Side-chain changes in a nanobody designed against an MmcQ/YjbR family protein

The target was an MmcQ/YjbR family DNA-binding protein, or possibly one domain of it. The site was a mostly helical surface where a hydrophobic patch lay beside polar and charged side chains.

Target sequence: MNLFEIGCFESFTLSLPGVSLVDQWGARVAKVSGKVFTLLRLVSPDLNSIVFKCPEESFVVLTGIEGVKQAPYFAKRQWVCVSKEAGLSDSELDAYLRRSYQLVAKGLTKQVRQELGIRLE

Starting nanobody (VHH) sequence: QVQLVESGGALVQPGGSLRLSCAASGFTSRLFLMRWYRQAPGKEREWVATIGSDGGFTAYEDSVKGRFTISRDDARNTVYLQMNSLKPEDTAVYYCAKLTYDSATKKAYESWGQGTQVTVSS

This is the structural model for those sequences.
Amino acid sequence: MNLFEIGCFESFTLSLPGVSLVDQWGARVAKVSGKVFTLLRLVSPDLNSIVFKCPEESFVVLTGIEGVKQAPYFAKRQWVCVSKEAGLSDSELDAYLRRSYQLVAKGLTKQVRQELGIRLE
Amino acid sequence: QVQLVESGGALVQPGGSLRLSCAASGFTSRLFLMRWYRQAPGKEREWVATIGSDGGFTAYEDSVKGRFTISRDDARNTVYLQMNSLKPEDTAVYYCAKLTYDSATKKAYESWGQGTQVTVSS
Repeated sequence: MNLFEIGCFESFTLSLPGVSLVDQWGARVAKVSGKVFTLLRLVSPDLNSIVFKCPEESFVVLTGIEGVKQAPYFAKRQWVCVSKEAGLSDSELDAYLRRSYQLVAKGLTKQVRQELGIRLE
Repeated sequence: QVQLVESGGALVQPGGSLRLSCAASGFTSRLFLMRWYRQAPGKEREWVATIGSDGGFTAYEDSVKGRFTISRDDARNTVYLQMNSLKPEDTAVYYCAKLTYDSATKKAYESWGQGTQVTVSS
């Protein structure tokens, strides 16, 4: 599944429990219980790039890849902006987005996760 | 320059198990991504699994999920691919590739092994 294609991005993110989509900041933004976990850029700069949250060790390695950088306007050393040219496989990107979802959902209360059908892995 | 050596490939029957090893020499950084790829005869090389530098990130190609497990032993500078419930379609040369972060250049560099043959047939 080519996650940089907007239809695939929507289908993937909406398959996750508790997810809503909104257009904000020139991006298709995916939120779990109102909290951003990923977005697809729809305008320049960074058109067709995907932003997601990751642990700092992953941030350091990922930002060493051509086409991956700190996501502008997001918490430093926690969010990356990945272009298609960076060469992550579709399944690697899928796993990174699922991990971003898990990291953000971990910040929700246990009650909220239960109400939304969210399981932490 | 990092050298990677795969081992553990063999001929096995369907339903069998193998553990592949990817041993690294010439580096000590913990900041890496390690990937396993495979290439079946007449096909393009395809990604199989990834393990990240934080040890908590793993990713698998859909056809191997639940059957294959990637792991790392930093003391031995080795990454493993445990392959269970092997099928004929798993027949391929398996390659490891390591993407290592270099703090001096602030870039990640990829190194490849020479591959190990896995054959699953009756």

All structures and binding changes were computed by structure prediction rather than measured. Residues are numbered sequentially along each chain, without an antibody numbering scheme.

In the starting design, binder L33 in CDR1 and L99, Y101 and A108 in CDR3 covered the patch formed by target V60, V61, G64 and I65. In CDR2, F57 lay against target A95, Y96 and R99, while S53 and D54 made polar contacts nearby. Binder R35, W47 and T50 gathered around target E92.

The first variant combined G to W at position 56, Y to L at position 101 and K to H at position 107, and its predicted engagement with the target faded. Binder Y101 had covered target V60, V61 and G64, whereas G56 and K107 had only grazed the surface. Loss of the aromatic ring was a reasonable suspect, but the variant could not be placed reliably and no swap was isolated.

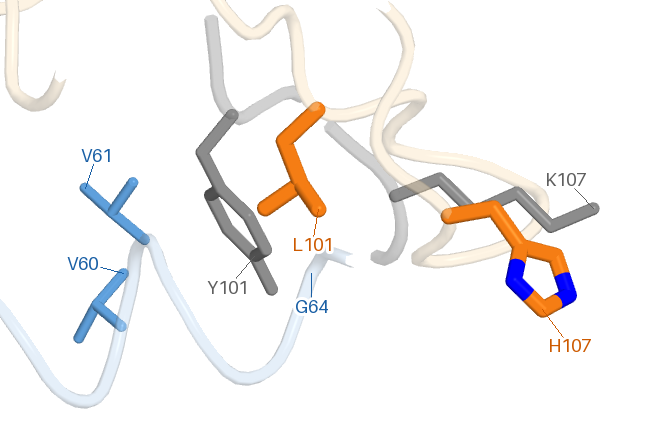
Y to L at position 101 and K to H at position 107 near target V60, V61 and G64, with old side chains gray, new ones orange and target residues blue. Dashes in these pictures mark polar contacts in a single prediction; the discussion ignores those that don't recur across predictions.

A to E at position 108 was modeled next, and it appeared to impair binding severely. Binder A108 had rested on target G64, their backbones joined by a hydrogen bond. No dependable pose emerged, perhaps because a long, charged side chain suited this close, largely nonpolar contact poorly.

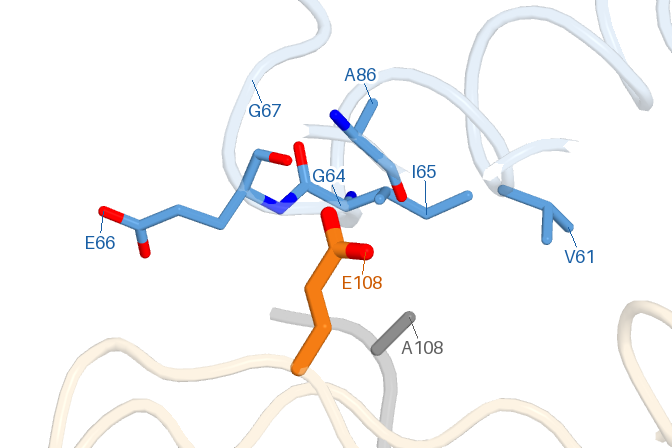
A to E at position 108, overlaid on the earlier pose, near target V61, G64, I65 and E66.

Predicted affinity fell sharply after S to K at position 53. Binder S53 had hydrogen-bonded to the backbone of target E57, and the lysine variant had no clear placement. Although its charge might have complemented that glutamate, lysine was probably too long to replace a short hydroxyl contact.

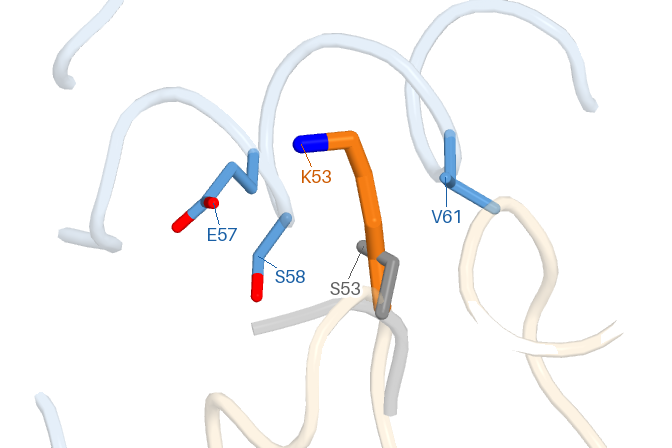
S to K at position 53, overlaid on the earlier pose, near target E57, S58 and V61.

After L to Q at position 33, R to K at position 35 and D to F at position 54, the modeled interface was plausibly far less stable. The original residues had supplied, respectively, packing on target V61, a salt bridge to target E92, and polar bonds to target S58 and R99. With all three changed and the pose uncertain, no single swap could be blamed.

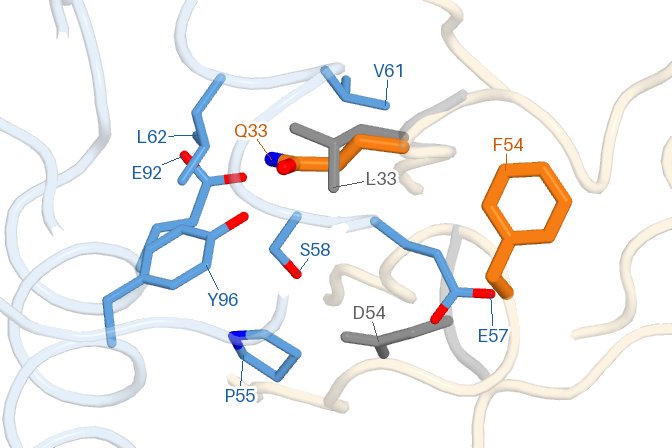
D to F at position 54 and L to Q at position 33, overlaid on the earlier pose, near target E57, S58 and V61.

Alone, D to N at position 54 was predicted to leave the nanobody binding much less tightly, with no reliable pose. Despite lying near the like charge of target E57, binder D54 had formed a hydrogen bond to target S58 and a salt bridge to target R99. Asparagine is similar in size but neutral, suggesting that the charge mattered in the starting design.

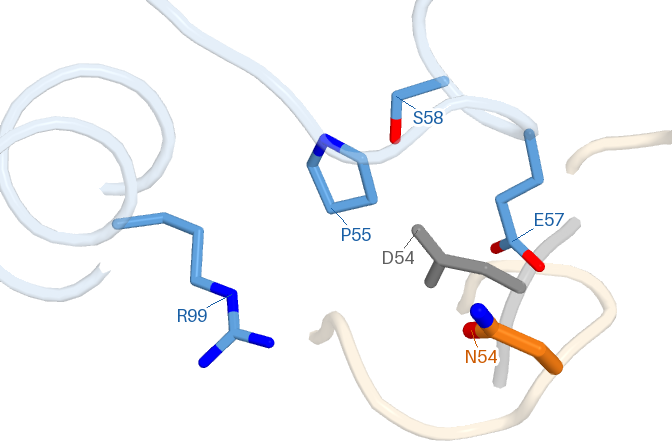
D to N at position 54 near target E57, S58 and R99.

With A to L at position 59, predicted engagement weakened greatly. Binder A59 had only brushed target S91, E92 and A95. The leucine variant found no convincing placement, so that light contact may have concealed a lack of room.

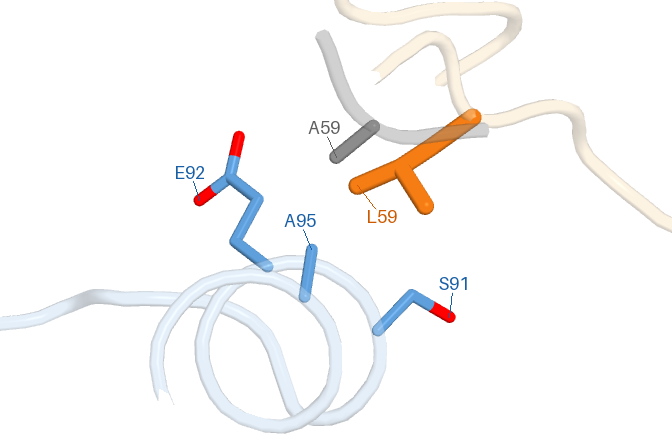
A to L at position 59 near target S91, E92 and A95.

When G to E at position 52 was modeled, it appeared to enhance binding. Glycine had made no consistent contact, whereas glutamate hydrogen-bonded to target S58 and Y96, leaned on that tyrosine and formed a salt bridge with target R99. Binder L99 also reached target V61. These gains apparently outweighed the loss of binder D54's bond to target S58 and of some packing on target E92. This variant replaced the starting design as the best design so far.

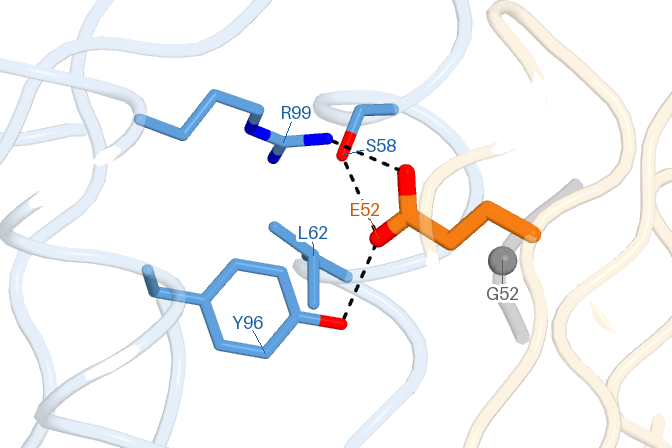
G to E at position 52 near target S58, Y96 and R99.

Relative to that design, computed affinity dropped steeply after L to V at position 33, E to A at position 52 and L to Y at position 99. The two leucines had covered target V61 and I65 between them, and the variant's pose was unresolved. Alanine could not have kept the polar bonds of binder E52, a possible cause that the combined swaps left unproven.

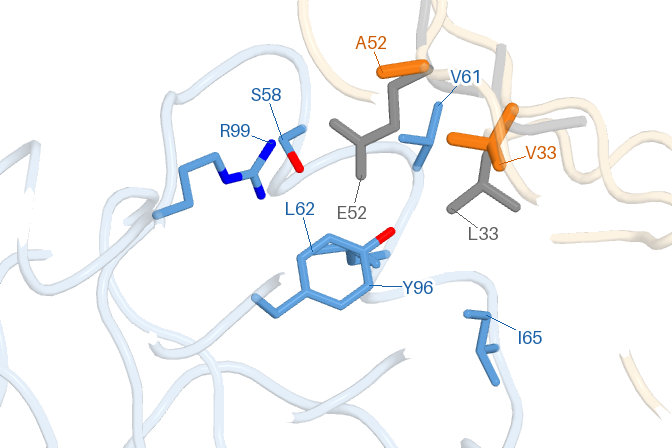
E to A at position 52 and L to V at position 33, overlaid on the earlier pose, near target S58, V61, Y96 and R99.

The modeled interface after L to N at position 99 was plausibly as stable as before. Leucine had packed against target V61 and I65, while asparagine scarcely reached them, suggesting that the leucine contributed little. The swap was not kept.

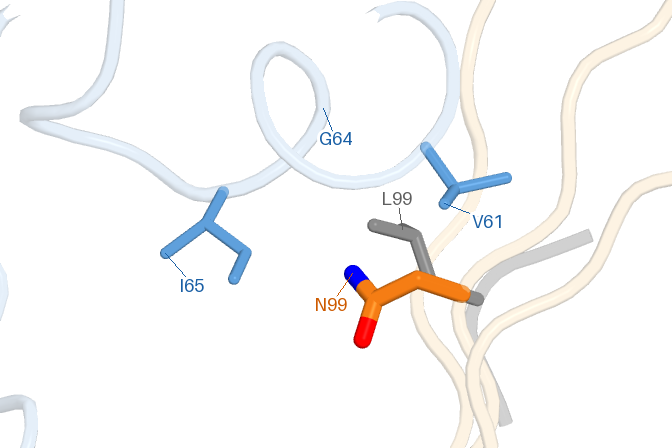
L to N at position 99 near target V61 and I65.

F to D at position 57 was expected to leave the nanobody bound far more loosely, and gave no trustworthy pose. The phenyl ring had spanned target A95, Y96 and R99. A small carboxylate presumably could not replace that broad contact, even with an arginine nearby.

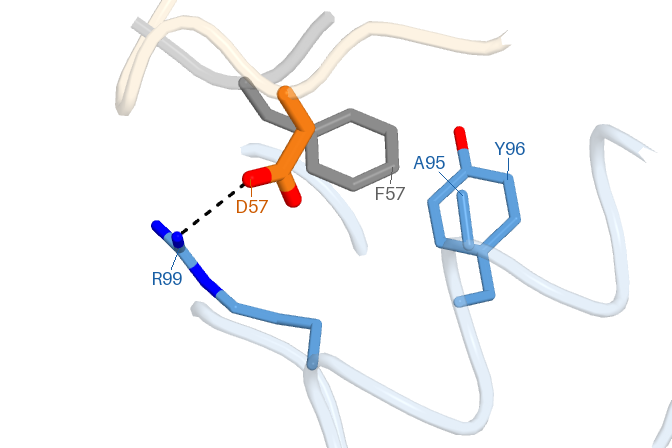
F to D at position 57 near target A95, Y96 and R99.

With L to I at position 31, F to Y at position 32 and A to V at position 108, predicted engagement intensified. Binder residue 31 still lay on target E57 and V60, residue 32 still skimmed target V61, and residue 108 still met target G64, so the contacts did not explain the gain. All three swaps joined binder E52 in the best design so far.

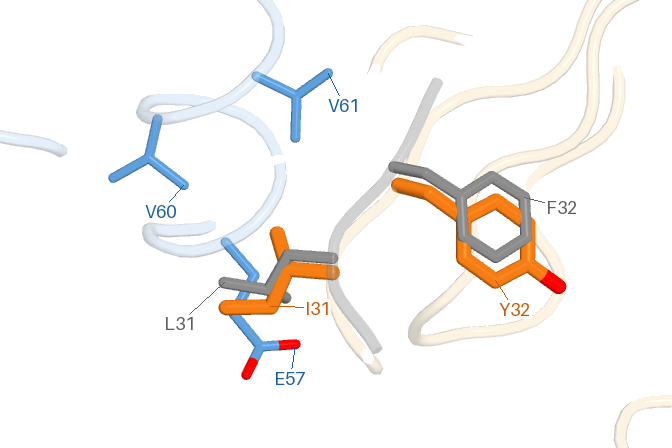
L to I at position 31 and F to Y at position 32 near target E57, V60 and V61.

Modeled together, T to D at position 28, E to L at position 52 and L to R at position 99 appeared to impair binding greatly. Binder L52 touched target Y96 but lacked the glutamate's polar bonds, although binder D54 formed a salt bridge to target R99. The binder's new arginine only grazed target I65, and residue 28 made no lasting contact in either form. The changes at 52 and 99 were therefore the likelier causes.

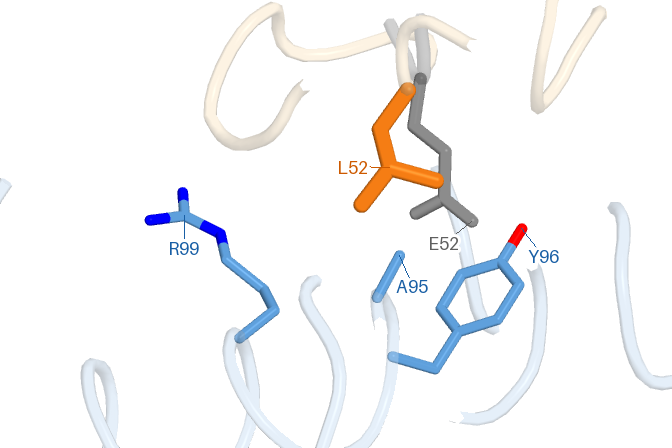
E to L at position 52 near target A95, Y96 and R99, with the old binder overlaid on the new pose.

Predicted affinity was maintained after L to I at position 33, D to S at position 102 and V to A at position 108. Binder I33 kept target V61 and added L62, residue 108 shifted from target G64 to V61, and residue 102 still had no stable contact. Binder T50 lost its hydrogen bond to target E92, and binder E52 its packing on target S58. Gains and losses may have canceled, and the swaps were not retained.

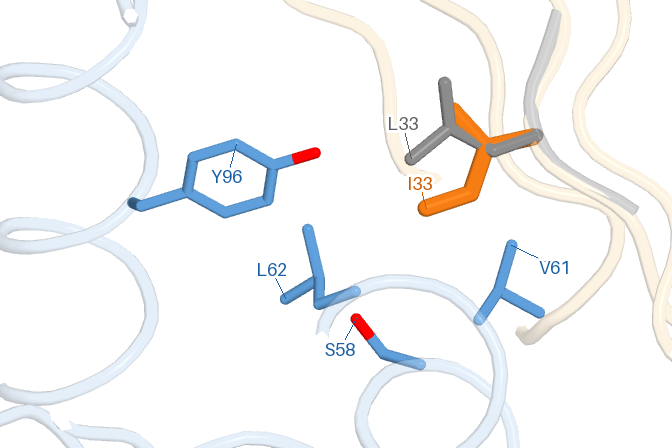
L to I at position 33 near target V61 and L62.

After E to F at position 52, the computed interface was plausibly much less stable. The ring rested on target S58 but could not reproduce the bonds to target S58, Y96 and R99. A salt bridge from binder D54 to that arginine apparently did not compensate, implying that position 52 needed polar bonding more than bulk.

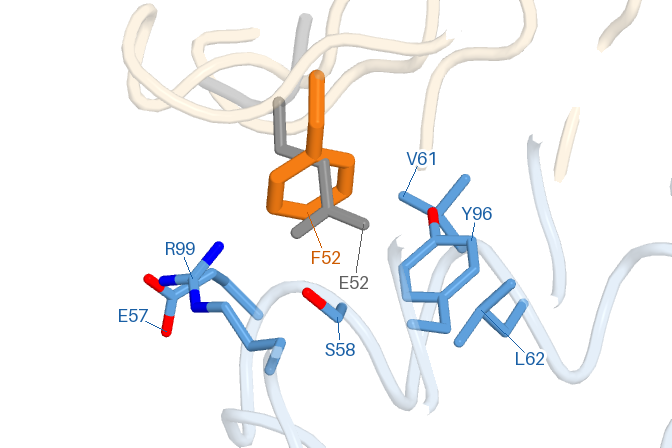
E to F at position 52 near target S58, Y96 and R99.

E to Q at position 52 was predicted to leave the nanobody binding about as tightly. Glutamine hydrogen-bonded to target S58, Y96 and R99. Binder D54 took over the salt bridge and bonded to the backbone of target S58, while binder D62 bonded to target S91. Charge at position 52 thus seemed dispensable when the polar network survived. Glutamate was retained.

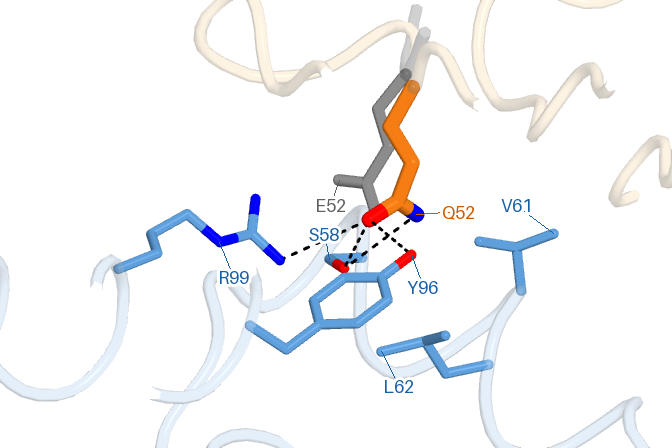
E to Q at position 52 near target S58, Y96 and R99.

With V to A at position 108 alone, predicted engagement remained steady. Alanine contacted target V61 instead of G64, while binder T50 lost its bond to target E92 and binder L99 its contact with target V61. Valine was kept, but the earlier three-swap gain now seemed more likely to have come from position 31, position 32 or both.

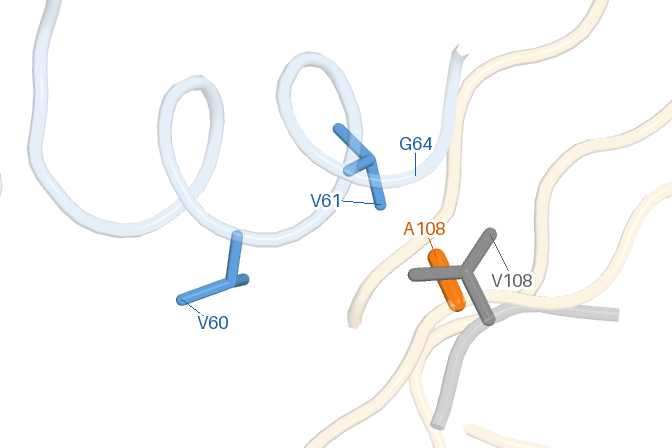
V to A at position 108 near target V60, V61 and G64.

L to Y at position 99 was then modeled by itself, and it appeared to strengthen binding. Tyrosine kept the contact with target I65 and gave up target V61, which binder V108 picked up. Binder D62 also gained a hydrogen bond to target S91, so the benefit may have involved a wider settling of the interface. A swap previously seen in an unfavorable combination thus entered the best design so far.

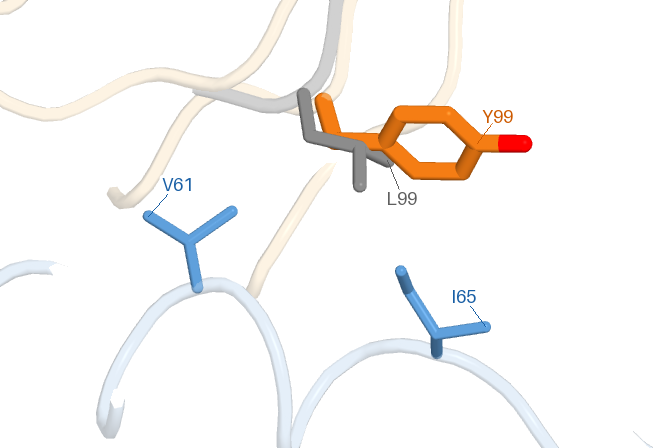
L to Y at position 99 near target V61 and I65.

Against that design, predicted affinity decreased after Y to V at position 99. Valine touched target V61 instead of I65, and binder V108 lost its own contact with target V61. The short, branched side chain probably could not support the arrangement that tyrosine allowed, and tyrosine stayed.

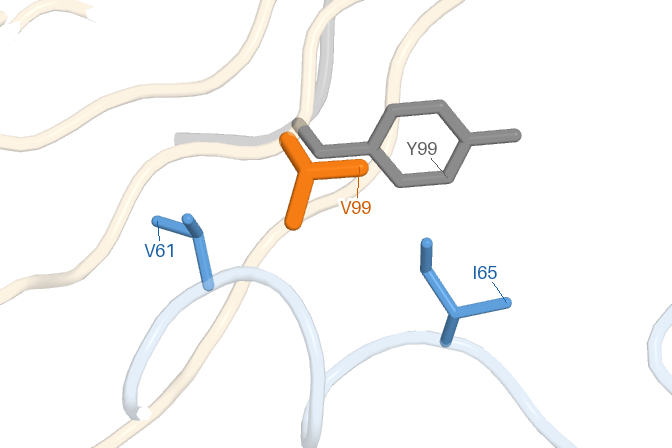
Y to V at position 99 near target V61 and I65.

The best design overall carried L to I at position 31, F to Y at position 32, G to E at position 52, L to Y at position 99 and A to V at position 108. It was predicted to bind far better than the starting design, with a confidently modeled interface.

Final sequence: QVQLVESGGALVQPGGSLRLSCAASGFTSRIYLMRWYRQAPGKEREWVATIESDGGFTAYEDSVKGRFTISRDDARNTVYLQMNSLKPEDTAVYYCAKYTYDSATKKVYESWGQGTQVTVSS

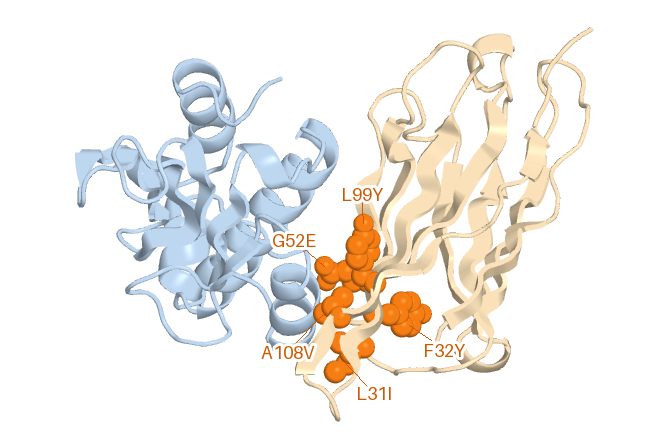
The whole final complex, with the target pale blue, the binder pale orange and side chains that differ from the start as orange spheres.

Overall, the predictions favored a polar network beside a well-covered hydrophobic patch. Binder position 52 did best with glutamate or glutamine, each able to bond to target S58, Y96 and R99. Aromatic rings suited position 57, against target A95, Y96 and R99, and position 99, against target I65. Leucine or isoleucine at 33 and alanine or valine at 108 suited the surface around target V61, and binder I31 and Y32 were supported only as a pair. Binder Y101 on target V60, and binder R35, W47 and T50 around target E92, also carried the interface, though none was varied alone. The predictions disfavored hydrophobic residues at 52, acidic residues at 57 or 108, and valine in place of tyrosine at 99. In the starting design, they also argued against lysine at 53, leucine at 59 and removal of the negative charge at 54.